Mutating a nanobody against an archaeal anti-sigma factor antagonist

Target, the anti-sigma factor antagonist: MEISQTTINDVPVVSVSGRIDAATSRDLETVLNDLIEQNQSMIVLDLGGVEYVSSVGLRVMLAALKKVKPKKGDLLLVSMQPFVKEVFEITGFTRLFAIFPGQAEALLHAKSH

Starting nanobody, numbered sequentially along the chain: QVQLQESGGGLVQAGGSLRLSCAASGRTDSLLLVGWFRQAPGKEREFVATVFPDFGEAVYADFVKGRFTLSRDNAKNMVYLQMNSLKPEDTAVYYCGAALFALNIDLPSEYDYWGQGTQVTVSS

A model of the two together, with the target as the first chain:
């Protein structure tokens, strides 16, 4: 699993590639928690390179969402591959997360909120 | 490490209303879902409604059709199921269930904790 981070229009964009599983989820959790601790509550998470997400990986994303929502923030998910999107549909997480085709759409959402 | 206790069941005439309560205690801050299932004699436990307590999002089975409303009081760790326009086919034991995590939020096997159930009987 590789994680990269950039900032676009004062919004952190975290890009992940590979597998988000029990062995790798801690690294994603650390990146997200560090941003939230730095008072970054509006975060774009680009899952375009993600081929697999385990239940542990889903819990990391839920925990981050739980932390940003009280701060009027959001965790915006973008570029999900069909298999990963199906996992979010089955879990009902599409009702919890704001999901976009790509970064541009998510950044427009972040600008207006 | 989570205990659930239902209350509010009883006998009611068709067209009537009942409000079920689920009191949760223990380590409730880690729960993803708290919801309601029902089981009629000779049938499998059937999904009714569930809520994501930290987010306030509720999901209902199709048969509810706006007759039931799920609400919560997080300060008291209570989840309520307001049941209106009750029909004889709503007769069942209603169970409160809670899950630490679920891939399929409408499947009973995904729920880790259960109450003892409360009987709802709707007479014609």
């Amino acid at each position: 699993m590789e994680i990269s981070q950039t900032t676009i229009n004062d919004v952190p964009v975290v890009s992940v590639s590979g597998r988000i599983d029990a062995a790798t989820s801690r690294d994603l959790e650390t990146v997200l928690n560090d941003l939230i601790e730095q008072n970054q509550s509006m975060i774009v998470l680009d899952l375009g390179g993600v081929e697999y997400v385990s239940s542990v990986g889903l819990r990391v994303m839920l925990a981050a969402l739980k932390k940003v929502k009280p701060k009027k923030g959001d965790l915006l998910l973008v570029s999900m591959q069909p298999f990963v999107k199906e996992v979010f549909e089955i879990t009902g997480f599409t009702r919890l997360f704001a999901i976009f085709p790509g970064q541009a759409e998510a950044l427009l959402h972040a600008k207006s909120h | 490490q989570v205990q659930l206790q239902e209350s509010g069941g009883g006998l009611v005439q068709a067209g009537g209303s009942l409000r079920l309560s689920c009191a949760a205690s223990g380590r409730t801050d880690s729960l993803l879902l708290v919801g309601w299932f029902r089981q009629a004699p000779g049938k499998e436990r059937e999904f009714v409604a569930t809520v994501f307590p930290d987010f306030g999002e509720a999901v209902y089975a199709d048969f509810v059709k706006g007759r039931f409303t799920l609400s919560r009081d997080n300060a008291k760790n209570m989840v309520y199921l307001q049941m209106n326009s009750l029909k004889p086919e709503d007769t069942a034991v209603y169970y409160c269930g809670a899950a630490l995590f679920a891939l399929n939020i409408d499947l009973p096997s995904e729920y880790d904790y259960w109450g003892q159930g409360t009987q709802v009987t709707v007479s014609s």

All structures and binding outcomes described here were computed, not measured.

1. The first variant carried L32G in CDR1. The starting design had no reliable docked position, so Leu32 had no known partner. The mutation was predicted to be harmful and was dropped. The variant did not dock reliably either, leaving no contacts to explain the result.

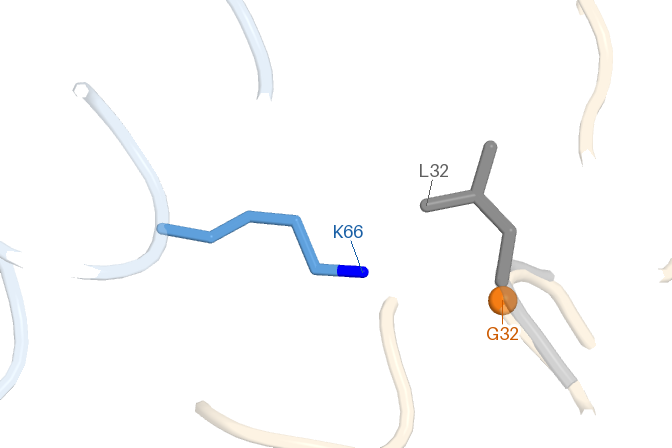
L32G near target Lys66, with the old binder laid onto the new pose, the old side chain in gray, the new in orange and target residues in blue. Each close-up shows one of several predicted models, with close polar atoms joined by dashes; the text counts only contacts that most of the models share.

2. F55H/F101L/L103G changed one CDR2 and two CDR3 residues of the starting design, none with established contacts. Together they were predicted to be harmful. The binding mode remained uncertain, and no single mutation could be blamed.

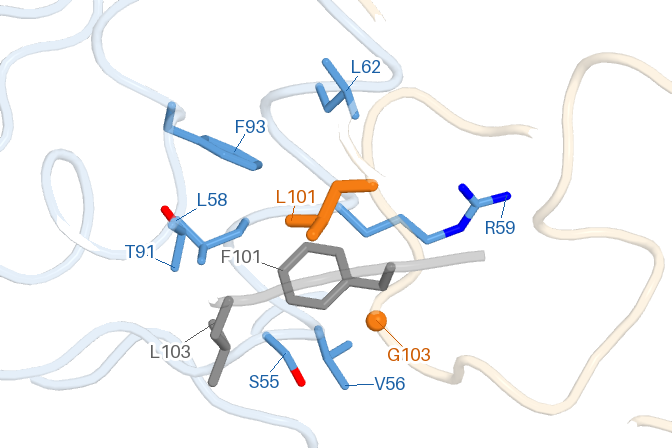
F101L/L103G with target residues including Ser55, Leu58, Arg59 and Phe93.

3. F52Y/N104L/I105L added a hydroxyl in CDR2 and placed two leucines in CDR3, again at positions with unknown partners. This combination was predicted to be harmful. No dependable complex emerged to show why.

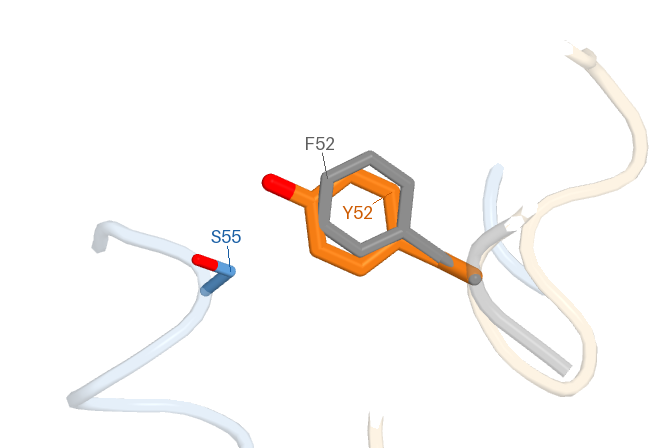
F52Y near target Ser55, with the old binder laid onto the new pose.

4. D54Q/F55Y/E57D altered three CDR2 residues whose contacts were likewise unresolved. The set was predicted to be harmful, and its placement on the target was too uncertain to interpret. The starting design remained the best so far.

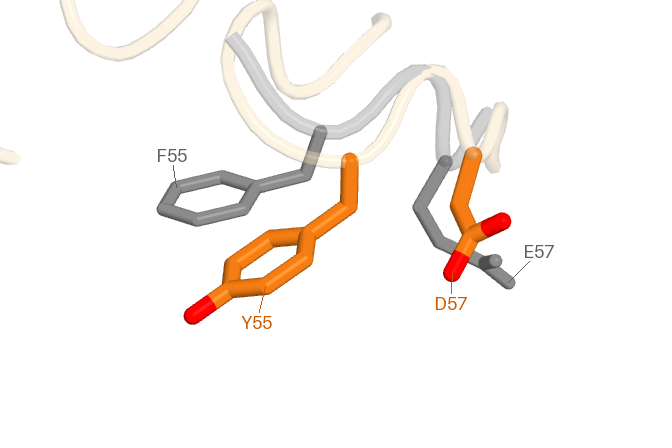
F55Y/E57D, with the old binder laid onto the new pose and no target residue close enough to draw.

5. E110S replaced CDR3's acidic Glu110, which had no assignable contacts, with a small, neutral serine. It was predicted to be very helpful, and the variant became the best design so far. The nanobody now docked convincingly, yet Ser110 made no lasting contact with the target. The gain was probably indirect, perhaps through loop shape or the loss of a negative charge.

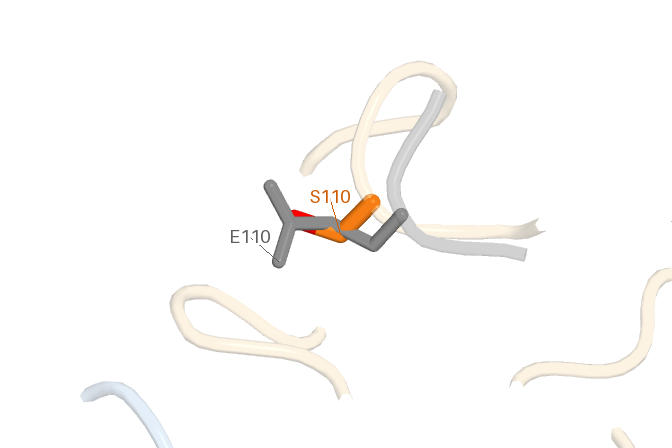
E110S, with no target residue close enough to draw.

6. I105D was made on the E110S design, where CDR3's Ile105 lay against target Thr91 and formed a main-chain hydrogen bond with target Ile90. The mutation was predicted to be very harmful. Reliable docking was lost, possibly because a carboxylate is costly to strip of water in a site previously filled by hydrocarbon.

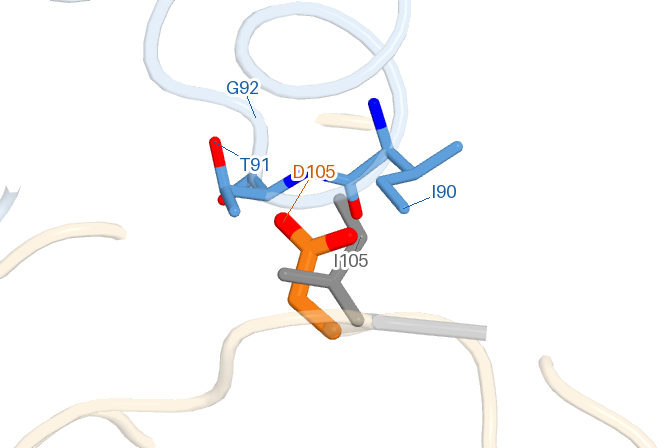
I105D laid onto the earlier design's pose, beside target Ile90, Thr91 and Gly92.

7. I105Q put a neutral amide at the same position, next to target Ile90 and Thr91. It too was predicted to be very harmful, and left no trustworthy pose. Charge alone therefore seemed not to be the problem, and isoleucine's nonpolar packing may have held the backbone in place for its hydrogen bond.

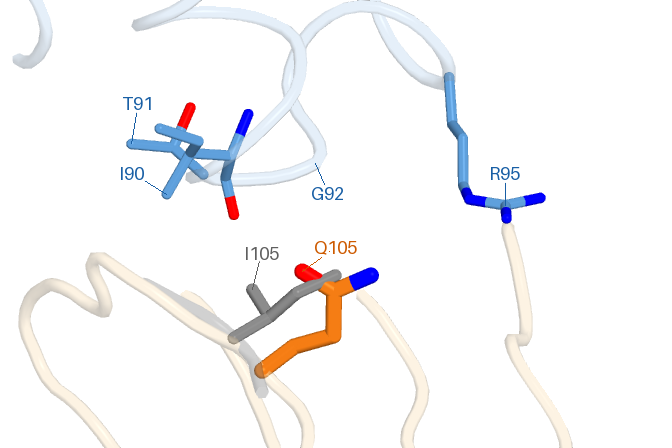
I105Q with target Ile90, Thr91, Gly92 and Arg95.

8. F55W enlarged CDR2's Phe55, which nestled among target Leu62, Leu65, Lys66 and Leu96. The larger ring was predicted to be very harmful. The variant no longer docked clearly, suggesting that this leucine-rich helical surface fitted a phenyl ring but could not readily take an indole.

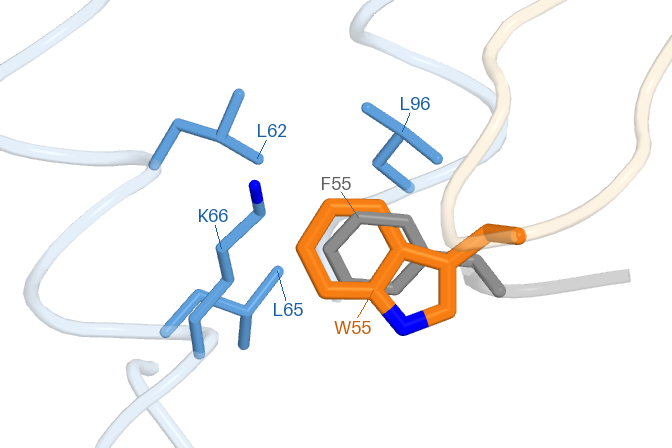
F55W among target Leu62, Leu65, Lys66 and Leu96.

9. F52W made the same exchange at Phe52, which rested on the target's loop residue Gly92 and on Phe93 and Leu96. This was also predicted to be very harmful, with no well-defined complex. Glycine lets a ring approach the backbone closely, and that fit may have left little room for tryptophan.

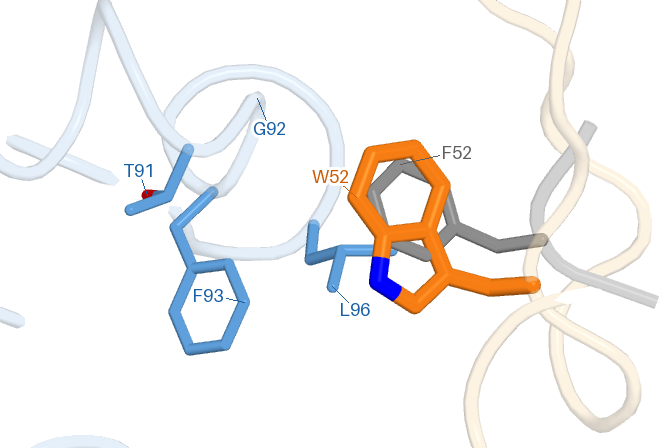
F52W with target Thr91, Gly92, Phe93 and Leu96.

10. E57I/F101S/A102H changed three contacting residues. Glu57 had formed a salt bridge with target Arg95 and leaned on Leu96, Phe101 had covered target Ser55, Leu58, Arg59 and Phe93, and Ala102 had grazed Thr91. The combination was predicted to be very harmful, and the pose became uncertain. Losing the charge pair or the aromatic ring could have been responsible, as could crowding by histidine.

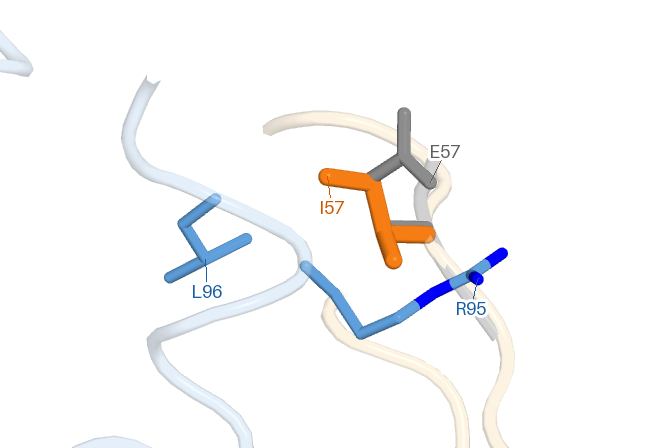
E57I laid onto the earlier design's pose, beside target Arg95 and Leu96.

11. F101I changed Phe101 alone, keeping a hydrophobic side chain at the patch formed by target Ser55, Leu58, Arg59 and Phe93. It was predicted to be very harmful. Ile101 reached only Ser55, and new contacts elsewhere, from binder Asp54 to target Lys66 and binder Asn104 to target Ile90, did not compensate. The patch apparently needed the reach and flat face of a ring.

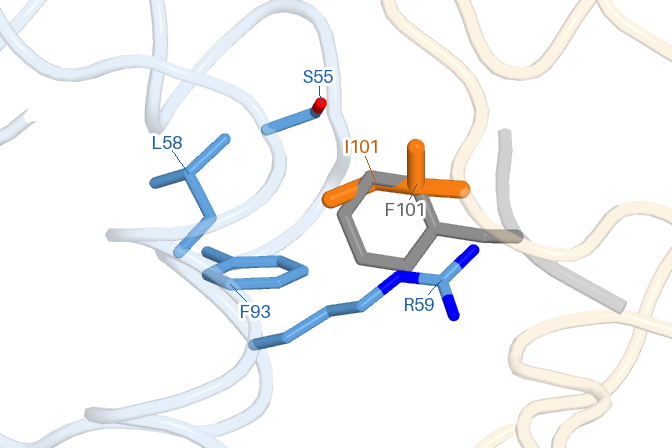
F101I with target Ser55, Leu58, Arg59 and Phe93.

12. I105R placed a long, positive side chain where Ile105 met target Ile90 and Thr91. The substitution was predicted to be very harmful. Docking became unreliable, as with aspartate and glutamine, consistent with a site that disfavored polar groups of any charge.

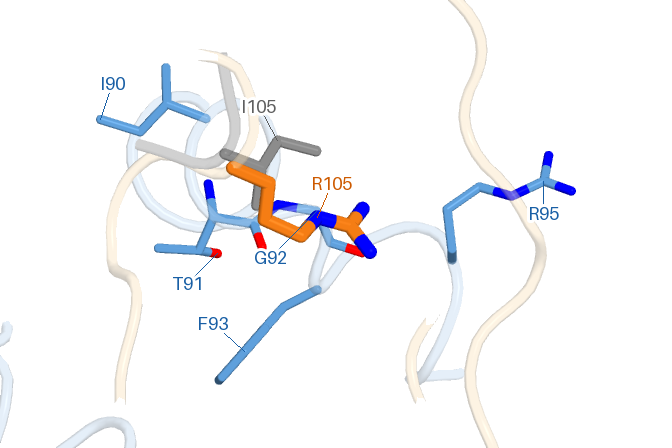
I105R laid onto the earlier design's pose, near target Ile90, Thr91, Gly92, Phe93 and Arg95.

13. I105T kept the beta branch of Ile105 beside target Ile90 and Thr91, but shortened the side chain and added a hydroxyl. Threonine was predicted to be very harmful and gave no settled pose. Branching was evidently insufficient without isoleucine's nonpolar bulk.

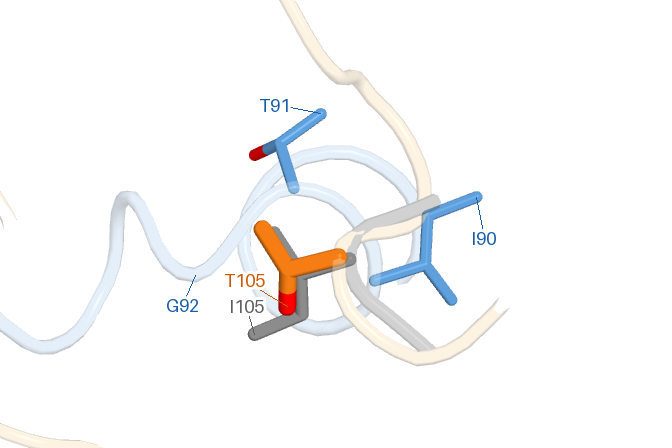
I105T laid onto the earlier design's pose, beside target Ile90, Thr91 and Gly92.

14. D106R reversed the charge of CDR3's Asp106, which had no persistent contact with the target. It was predicted to be helpful, making E110S/D106R the best design so far. Arg106 only brushed target Glu89. Replacing repulsion with attraction near that acid was a plausible reason, although no salt bridge appeared.

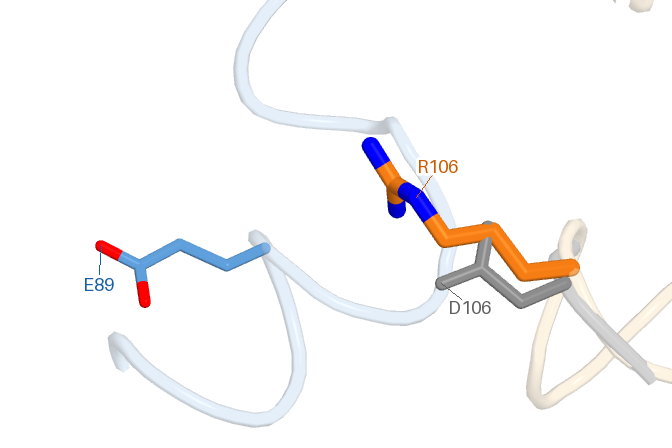
D106R near target Glu89.

15. L32G was tried again, now on E110S/D106R, where Leu32 touched target Leu62. Here it was predicted to be harmless, with about the same outcome as its parent, and was not kept. Gly32 lost the contact, which therefore seemed dispensable in this design. The contacts did not explain why the same mutation had fared worse in the starting sequence.

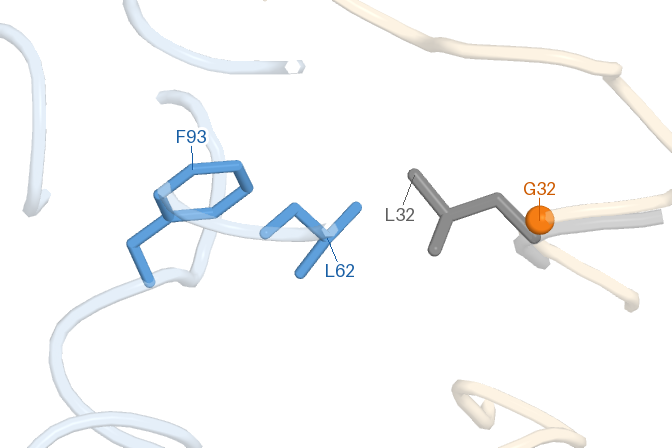
L32G with target Leu62 and Phe93.

16. L32Q/P53L/L100G changed one residue in each CDR. Leu32 had touched target Leu62, whereas Pro53 and Leu100 had no stable target partners. The trio was predicted to be helpful and was carried forward as the best design so far. Gln32 still met Leu62, and neither Leu53 nor Gly100 engaged the target. Changed loop flexibility might have contributed, but the contacts offered no explanation, and no mutation could be credited individually.

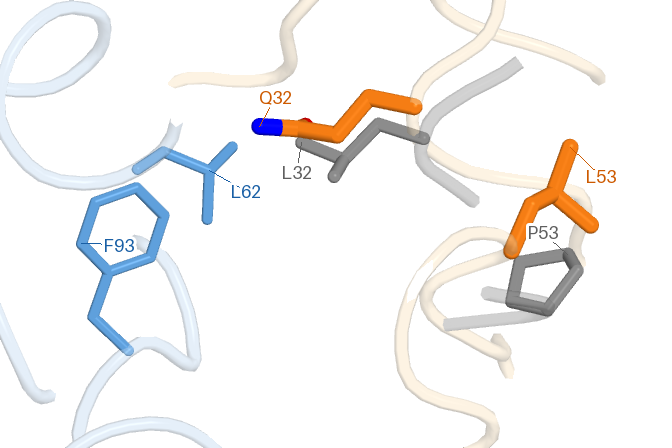
L32Q/P53L with target Leu62 and Phe93.

17. F101E, made on that new design, put an acid in place of the ring that lay on target Ser55, Leu58, Arg59 and Phe93. It was predicted to be very harmful, and reliable docking disappeared. Any attraction to Arg59 apparently could not replace broad aromatic packing, in keeping with the isoleucine result.

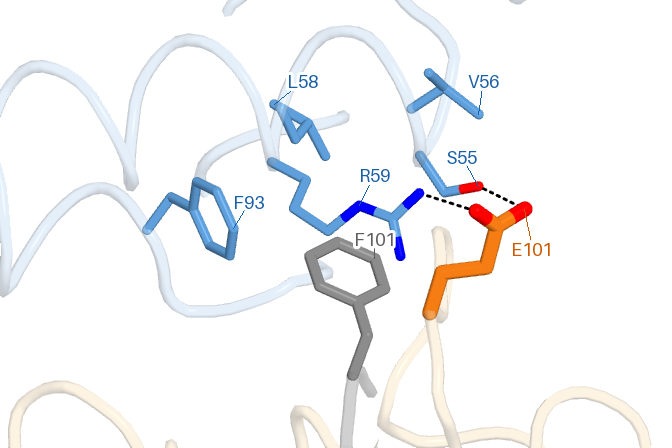
F101E with target Ser55, Val56, Leu58, Arg59 and Phe93.

The best design overall was variant 16, carrying L32Q/P53L/L100G/D106R/E110S. It had a confidently modelled interface and was predicted to bind far better than the starting nanobody.

Final sequence: QVQLQESGGGLVQAGGSLRLSCAASGRTDSLQLVGWFRQAPGKEREFVATVFLDFGEAVYADFVKGRFTLSRDNAKNMVYLQMNSLKPEDTAVYYCGAAGFALNIRLPSSYDYWGQGTQVTVSS

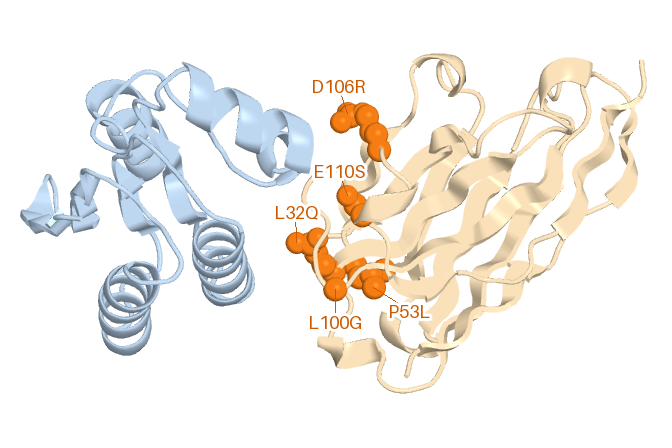
The whole final complex, with the target in pale blue, the binder in pale orange and side chains that differ from the start as orange spheres.

On this largely helical target surface, the predictions favored a hydrophobic core supplied by CDR2 and CDR3. Binder Phe52 covered target Gly92, Phe93 and Leu96, Phe55 covered Leu62, Leu65, Lys66 and Leu96, and Phe101 covered Ser55, Leu58, Arg59 and Phe93. Binder Ile105 added nonpolar packing on target Thr91 and Gly92 and a main-chain hydrogen bond to Ile90.

Around that core, binder Asp54 and Glu57 formed salt bridges with target Lys66 and Arg95, respectively. The backbone of binder Ala58 hydrogen-bonded to Arg95, Val59 lay against the same arginine, and Leu103 touched target Ser55. None of these was tested alone, so their individual importance remained uncertain.

The predictions favored keeping the three phenylalanines and Ile105, and avoiding tryptophan at 52 or 55, isoleucine or glutamate at 101, and polar or charged side chains at 105. Gains came from outside the core, with serine at 110 and arginine at 106 each preferred over an acid, and Gln32, Leu53 and Gly100 favored as a group.